Designing an antibody Fv against a helical patch of MMS19

A lysine stood out beside a patch of hydrophobic side chains on the surface of the target, the MMS19 nucleotide excision repair protein from leotiomyceta. This mostly helical site was the setting for a series of replacements in an antibody Fv.

The target sequence, possibly a single domain: MAELQDFMLVAEKDRDEAMRIAGVVASKLESKQTTLIDIVKSLGEYINDEDASIRGKAVSYLTAVIIALPDKFLSRQQIQVLTTFFCARIEDGGSITGLRTLHGMERFDKSMAQDTFRA

The starting Fv: VH: QVQLQQSGPRLVRPSQTLSLTCAISGDSINKYFLFWSWIRQSPSRGLEWLGRTYYQGRWRNDYAVSVKSRITVNPDTSRNQFTLQLNSVTPEDTALYYCARGIGIGKDYYFDYWGQGTLVTVSS VL: QSALTQPASVSGSPGQSITISCTGTSSDVLKDNPVSWYQQHPDKAPKVLLYDDSRRASGVSSRFSGSKSGNTASLTISGLQAEDQADYHCSSSLSISRIVFGGGTKLTVL

Folding the sequences together gives this model.
């Protein structure tokens, strides 16, 4: 919670501080001081905001945390769900970077992105 | 405070469709990372997850294999509710039906709010 | 038959600690799949106690703790109280479309 609020305050002003905050969260994930469930709970209201800037900061926070994680931390299913999430939000800031990061962590075919664009 | 309020008929005849509604207060149904599930409970099978609906840019569904051919879970954002339809019921579908909210990502989630339960009897 | 096995019943006296096990019926079922635990009093809906093997849900007493070793998850209730008398269910998501519950354990407080 506190880390998300701090990240959003600096996200467009101080990239180094934003990434440092995300690194702290990634370390907490690795040491089991927090969970992916707790992180997505904290995003809930921001990711649904009417303001695209607020949504983009929330998406960028999740992307920054994923960037800071080791390649084998996320399960295949977690990578698939997160890929679908970012594909659905491709116009929000941070989503393309999130997709590229997830591709580096796991070998995904392009079929998951296609499923997201089927309406 | 989030509350899930169930409604629907308590007696259904074999071969008919069981239909239940779960109305949500204190939260919006169309938020990311929230999952809207139906779970039933019987003495012979215990708790059994049936399926869910959830929003990730579009509405999606996942259904348990055991009921996949007969089940539909539909959201209704204008009424902030979701429904269960289970076709072609038999007496083996007699159970206490719960709706539940899940929170998390994919299979990494838990059910943090449950409806009050609706006992549905399938009998001639 | 459920993919998760729990003892049918356990009992304990006030003040004691008890442990309820939840084991996958095939080896490695729970190794990489998070476990959640639910308490259910008679005629009530289940209430979440733990998720992600050992994390307490909001408002849940620290008397409830969880662990997982290999294919077995455990719920421990310390300082047993009369109101702990209930059914306890473990659950795990084995895939996006396969969420399973154990058969449940009836806890009797003597």
């Amino acid at each position: 919670m506190a880390e998300l609020q701090d990240f959003m305050l600096v996200a467009e002003k101080d990239r180094d501080e934003a990434m440092r905050i995300a690194g702290v969260v990634a370390s907490k994930l690795e040491s089991k001081q927090t969970t992916l469930i707790d992180i997505v709970k904290s995003l809930g209201e921001y990711i649904n905001d009417e303001d695209a800037s607020i949504r983009g900061k929330a998406v960028s926070y999740l992307t920054a945390v994923i960037i800071a994680l080791p390649d084998k931390f996320l399960s295949r299913q977690q990578i698939q769900v997160l890929t679908t999430f970012f594909c659905a939000r491709i116009e929000d800031g941070g989503s393309i970077t999130g997709l590229r990061t997830l591709h580096g962590m796991e070998r995904f075919d392009k079929s998951m992105a296609q499923d997201t664009f089927r309406a | 405070q989030v509350q899930l309020q169930q409604s629907g008929p308590r007696l259904v005849r074999p071969s008919q469709t069981l239909s239940l509604t779960c109305a949500i207060s204190g939260d919006s149904i169309n938020k990311y990372f929230l999952f809207w599930s139906w779970i039933r409970q019987s003495p012979s099978r215990g708790l059994e997850w049936l399926g869910r609906t959830y929003y990730q840019g579009r509405w999606r569904n996942d259904y348990a294999v055991s009921v996949k051919s007969r089940i539909t879970v539909n959201p209704d954002t204008s009424r902030n509710q979701f429904t269960l339809q289970l076709n072609s019921v038999t007496p083996e579908d007699t159970a206490l039906y719960y709706c539940a909210r899940g929170i998390g990502i994919g299979k990494d989630y838990y059910f943090d709010y449950w409806g009050q339960g609706t006992l549905v009897t399938v009998s001639s | 038959q459920s993919a998760l096995t729990q003892p049918a019943s356990v009992s304990g006296s006030p003040g004691q600690s008890i442990t309820i096990s939840c084991t996958g019926t095939s080896s490695d079922v729970l190794k990489d799949n998070p476990v959640s635990w639910y308490q259910q009093h008679p005629d009530k809906a289940p209430k979440v106690l733990l998720y992600d093997d050992s994390r307490r849900a909001s408002g849940v007493s620290s008397r409830f703790s969880g662990s997982k070793s290999g294919n077995t998850a455990s719920l421990t209730i310390s300082g047993l109280q009369a109101e702990d008398q209930a059914d306890y269910h473990c659950s795990s998501s084995l895939s996006i479309s396969r969420i399973v519950f154990g058969g449940g354990t009836k806890l009797t407080v003597l």

All structures and effects on binding described here were predicted by a computer model, and none was measured in a laboratory. Numbering runs sequentially along each chain and follows no antibody scheme.

At the start, heavy-chain Y32 and F33 rested against target F85, while CDR-H3 covered target I37, K41 and nearby hydrophobic residues. The light chain met the polar edge around target T35 and D38. Each variant was built from and compared with the reference, meaning the best design up to that point.

1. Heavy-chain G57->V and R60->K together lowered predicted affinity. In CDR-H2, the valine settled against target A88, which the glycine had only grazed. The lysine kept the arginine's faint contact with target T84 but lost the one with D115. Valine may have strained a turn suited to glycine, though the contacts did not establish a cause. The starting design remained the reference.

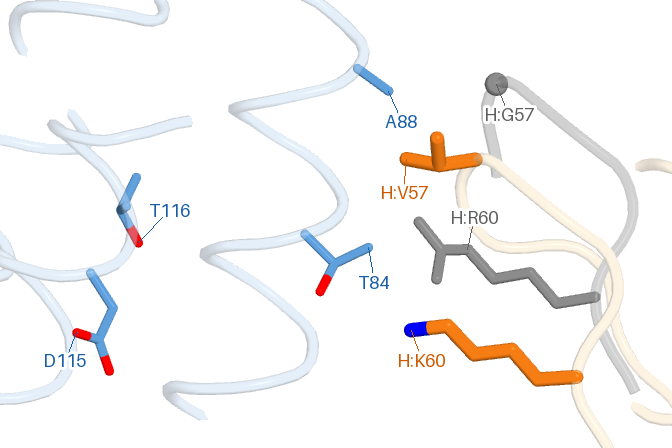
Heavy-chain G57->V and R60->K near target T84, A88 and D115, with old side chains in gray, new ones in orange and target residues in blue. Each close-up shows one of several predicted models, with close polar atoms joined by dashes; the text counts only contacts that most of the models share.

2. Heavy-chain K31->L and Y32->L were predicted to be severely damaging. In CDR-H1, the lysine had lain against target N48 and the tyrosine against F85 and R89. With the leucines, the model could not place the Fv reliably. Losing a flat ring beside target F85 was a plausible cause, but neither replacement was tested alone.

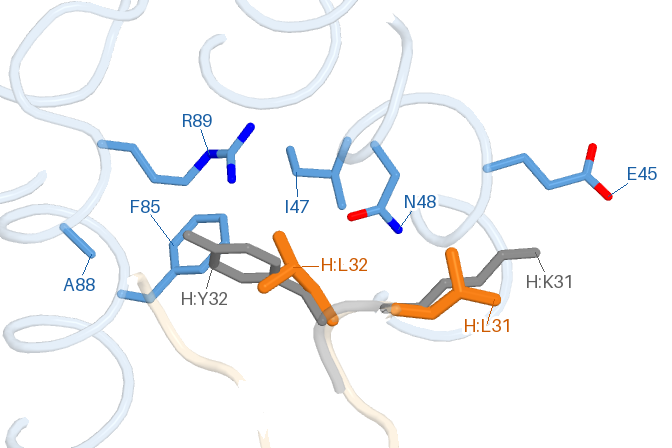
Heavy-chain K31->L and Y32->L, laid onto the reference pose near target N48, F85 and R89.

3. With heavy-chain R60->Y and light-chain R55->Y, predicted affinity was about the same. The heavy-chain tyrosine made fuller contact with target T84. The light-chain tyrosine stayed against target T35 but gave up a salt bridge with D38 and hydrogen bonds to the backbone of K32 and Q33. Gain and loss may have cancelled, or both may have mattered little. The reference did not change.

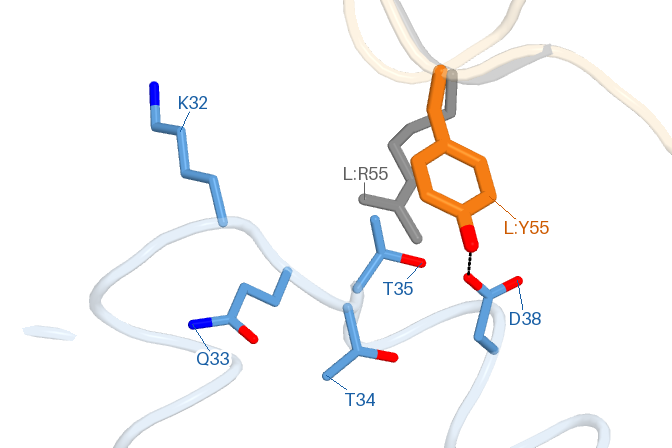
Light-chain R55->Y beside target K32, Q33, T35 and D38.

4. Predicted affinity was higher with heavy-chain K31->T and Y32->W. The tryptophan lay across target T84, F85 and A88, whereas the tyrosine had met F85 and R89, and the short threonine only brushed N48. Elsewhere, heavy-chain F33 reached target V81 and heavy-chain I103 reached target I37, although heavy-chain R101 now sat near the like charge of target K41. The broader ring may have fitted the helix face better, but the threonine could also have contributed. This variant became the reference.

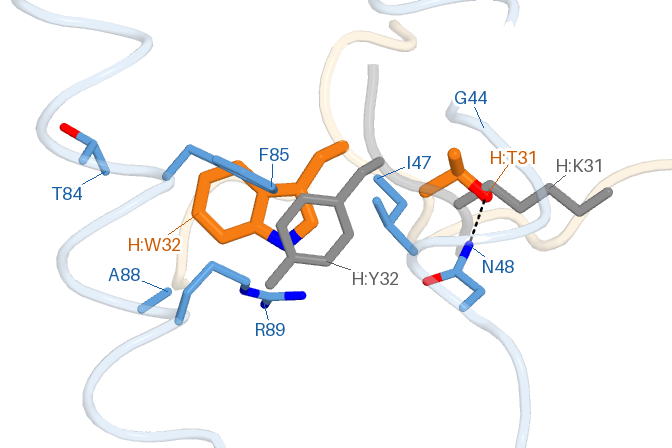
Heavy-chain K31->T and Y32->W with target N48, T84, F85, A88 and R89.

5. Light-chain R55->E was predicted to be tolerated, with no clear change in affinity. The glutamate kept contact with target T35, which light-chain Y51 now also touched, while the arginine's backbone hydrogen bonds and its salt bridge with target D38 disappeared. That even a charge reversal cost so little suggested that these bonds added little, as often happens where water competes for polar groups. The replacement was not kept.

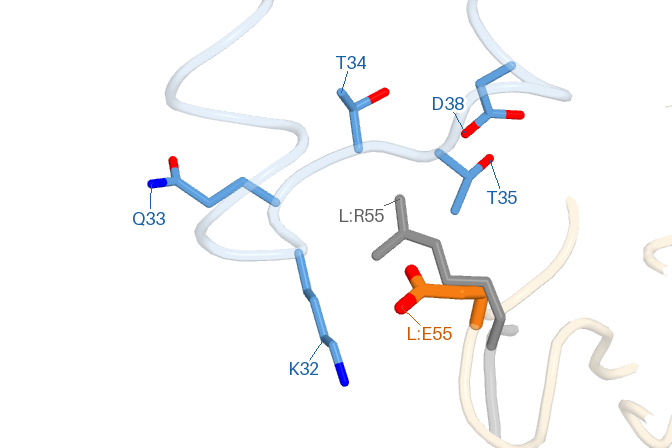
Light-chain R55->E next to target K32, T35 and D38.

6. Heavy-chain T31->K, W32->Y and D108->I gave a far lower predicted affinity. The first two restored the starting CDR-H1, and the third put a branched hydrocarbon where the CDR-H3 aspartate had met target I37. No dependable model of the complex emerged. Undoing the previous gain probably explained part of the drop. Since the starting design had docked with that same CDR-H1, the isoleucine probably did harm as well.

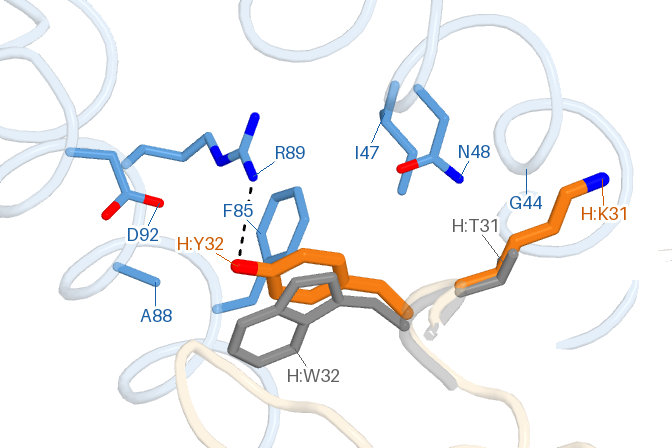
Heavy-chain T31->K and W32->Y near target N48, F85, A88 and R89.

7. Heavy-chain T31->N, W32->F and D108->L left predicted affinity essentially unchanged. The asparagine formed a hydrogen bond to the backbone of target G44. The phenylalanine held target T84 and F85 but fell short of A88, and heavy-chain F33 lost target V81. The leucine leaned on target I37 as the aspartate had, so a charge seemed unnecessary there. Isoleucine, which branches closer to the backbone, may have been harder for the loop to accommodate. Variant 4 remained the reference.

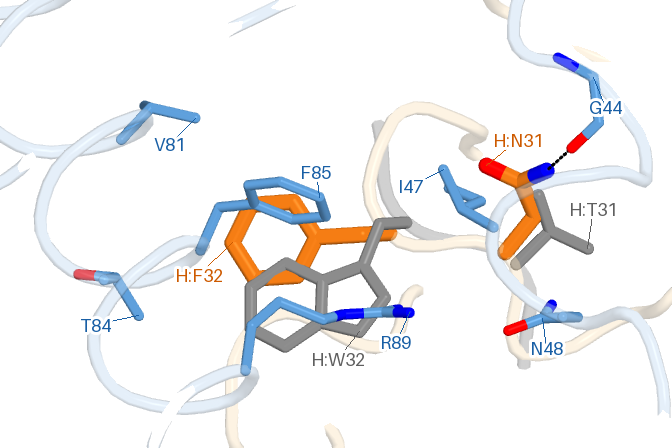
Heavy-chain T31->N and W32->F with target G44, N48, T84 and F85.

8. On its own, heavy-chain I103->V was predicted to be advantageous. Valine, one carbon smaller, kept this CDR-H3 position against target I37 and K41, and heavy-chain T31 gained contact with target G44. Trimming the side chain may have let the heavy chain seat more comfortably along the helix. The valine was carried forward in the new reference.

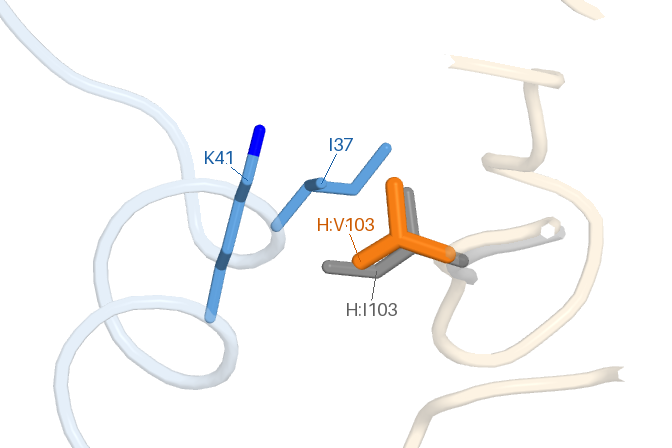
Heavy-chain I103->V beside target I37 and K41.

9. Combining heavy-chain I105->E and G106->S with light-chain Y51->Q made predicted affinity much lower. The isoleucine had nestled among target L36, V40, Q78, V81 and L82, with the glycine skimming the surface next to it. The tyrosine had covered target I37 and hydrogen-bonded to D38. The variant had no trustworthy docked position. Pushing a carboxylate into a largely hydrophobic patch was a likely penalty, though the other replacements could have shared the blame.

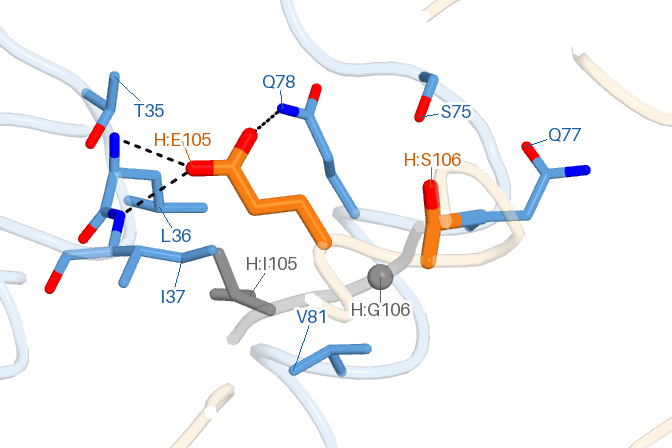
Heavy-chain I105->E and G106->S near target L36, Q77, Q78 and V81.

10. Heavy-chain K107->L and Y110->E, along with light-chain R98->Y, raised predicted affinity. The glutamate still touched target I37 and turned a hydrogen bond with target K41 into a salt bridge, perhaps also offsetting the positive charge of heavy-chain R101. The leucine sat more firmly on target Q77, while light-chain position 98 had no lasting contact before or after. Light-chain Y51 gained a hydrogen bond to target T35 but packed less against D38, and heavy-chain I105 slipped off target V40 and V81. The salt bridge was an appealing explanation, although no variant isolated it. All three replacements entered the reference.

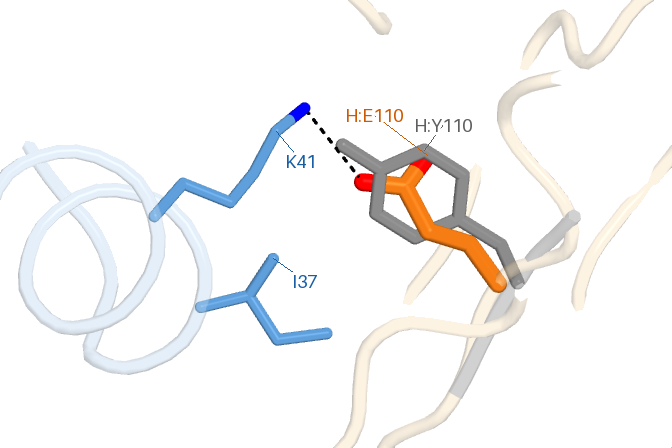
Heavy-chain Y110->E with target I37 and K41.

11. For heavy-chain R101->K, V103->L and I105->Y, predicted affinity was far lower. The lysine preserved a positive charge at a position that had been close to target K41. The other replacements added bulk where valine had met target I37 and K41, and where isoleucine had met L36, Q78 and L82. Crowding was a reasonable guess, but the modelled complex was too uncertain to reveal new contacts.

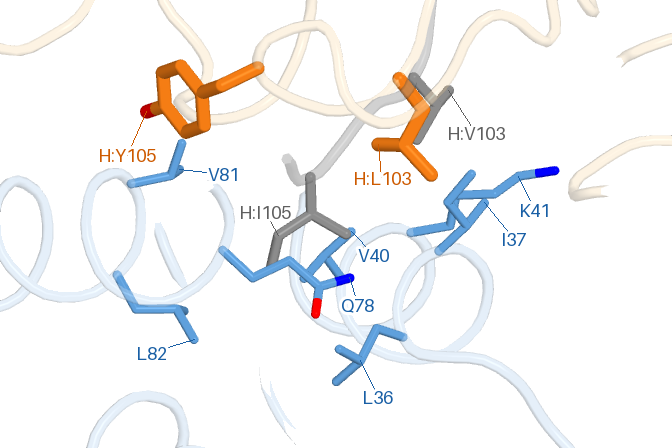
Heavy-chain V103->L and I105->Y, overlaid on the reference pose with target L36, I37, K41, Q78 and L82.

12. Light-chain Y51->W and I96->Y were predicted to be damaging. At the framework position, tryptophan still covered target T35 and I37, but the tyrosine's hydrogen bonds to T35 and D38 were gone. In CDR-L3, the new tyrosine reached target V81, whereas isoleucine had only grazed Q77. The added packing apparently failed to make up for the missing hydroxyl, and the reference stood.

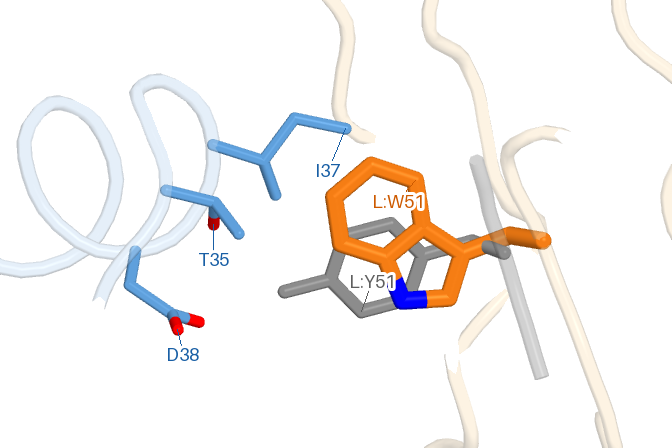
Light-chain Y51->W beside target T35, I37 and D38.

13. Heavy-chain F33->K with light-chain R55->W lowered predicted affinity sharply. The phenylalanine had been set among target V40, V81, L82 and F85, and the arginine had lain along K32 and T35. The model found no convincing arrangement for the variant. Because light-chain position 55 had already accepted tyrosine and glutamate, a lysine in hydrophobic surroundings was the likelier culprit.

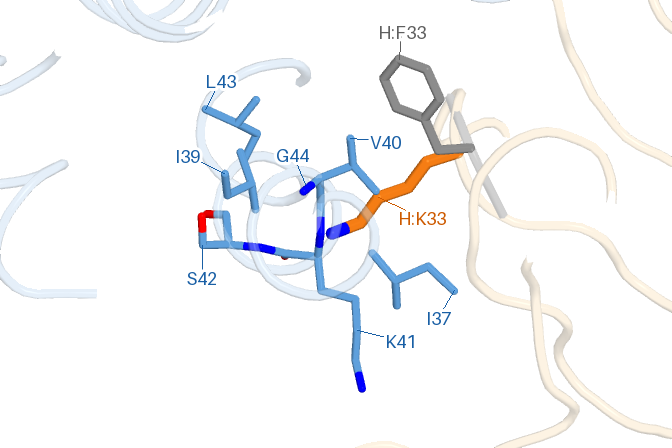
Heavy-chain F33->K, placed on the reference pose near target I37, V40 and K41.

14. Predicted affinity was lower after heavy-chain S28->L and Q56->L. In CDR-H1, leucine lost the serine's light touch on target N48. In CDR-H2, glutamine had skimmed target V81 and T84, and leucine retained only the latter. Both replacements seemed to add hydrophobic surface at the rim without burying it, and neither was kept.

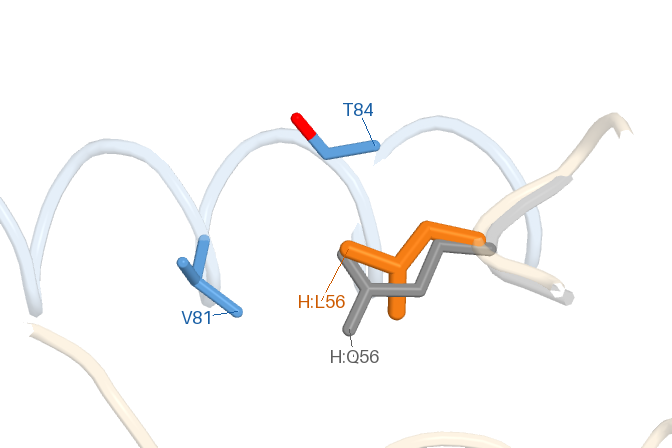
Heavy-chain Q56->L near target V81 and T84.

The best design overall was variant 10, with a predicted affinity far higher than that of the start. It carried heavy-chain K31->T, Y32->W, I103->V, K107->L and Y110->E, plus light-chain R98->Y.

Its sequence: VH: QVQLQQSGPRLVRPSQTLSLTCAISGDSINTWFLFWSWIRQSPSRGLEWLGRTYYQGRWRNDYAVSVKSRITVNPDTSRNQFTLQLNSVTPEDTALYYCARGVGIGLDYEFDYWGQGTLVTVSS VL: QSALTQPASVSGSPGQSITISCTGTSSDVLKDNPVSWYQQHPDKAPKVLLYDDSRRASGVSSRFSGSKSGNTASLTISGLQAEDQADYHCSSSLSISYIVFGGGTKLTVL

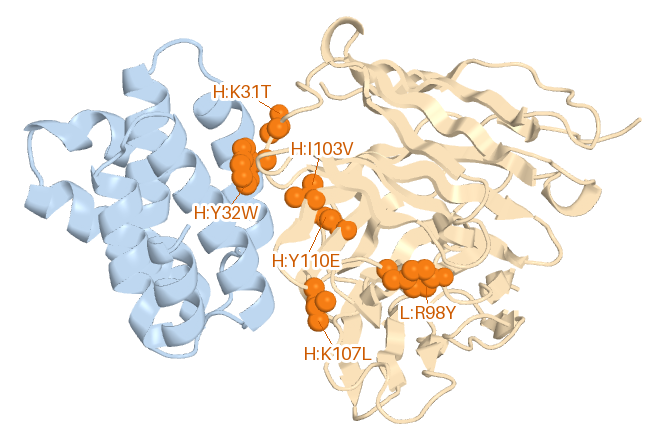
The final complex, with the target in pale blue, the Fv in pale orange and side chains that differ from the start as orange spheres.

The predictions favored a closely fitted hydrophobic center. That meant aromatic rings at heavy-chain 32 and 33 against target F85, a compact valine at heavy-chain 103 against target I37 and K41, and isoleucine at heavy-chain 105 against target L36 and L82. Around that center, the preferred design paired target K41 with acidic heavy-chain E110 and D112, laid heavy-chain L107 on target Q77, and made hydrogen bonds from heavy-chain T31 to target N48 and from light-chain Y51 to target T35 and D38. Light-chain 55 appeared to allow some freedom.

The features to avoid were less certain, because they arose in combined replacements. Predicted affinity fell in variants that put charge at heavy-chain 33 or 105, enlarged heavy-chain 103 and 105, removed the ring at heavy-chain 32, placed isoleucine at heavy-chain 108, replaced light-chain Y51, or added leucines at heavy-chain 28 and 56, where they had little to rest on.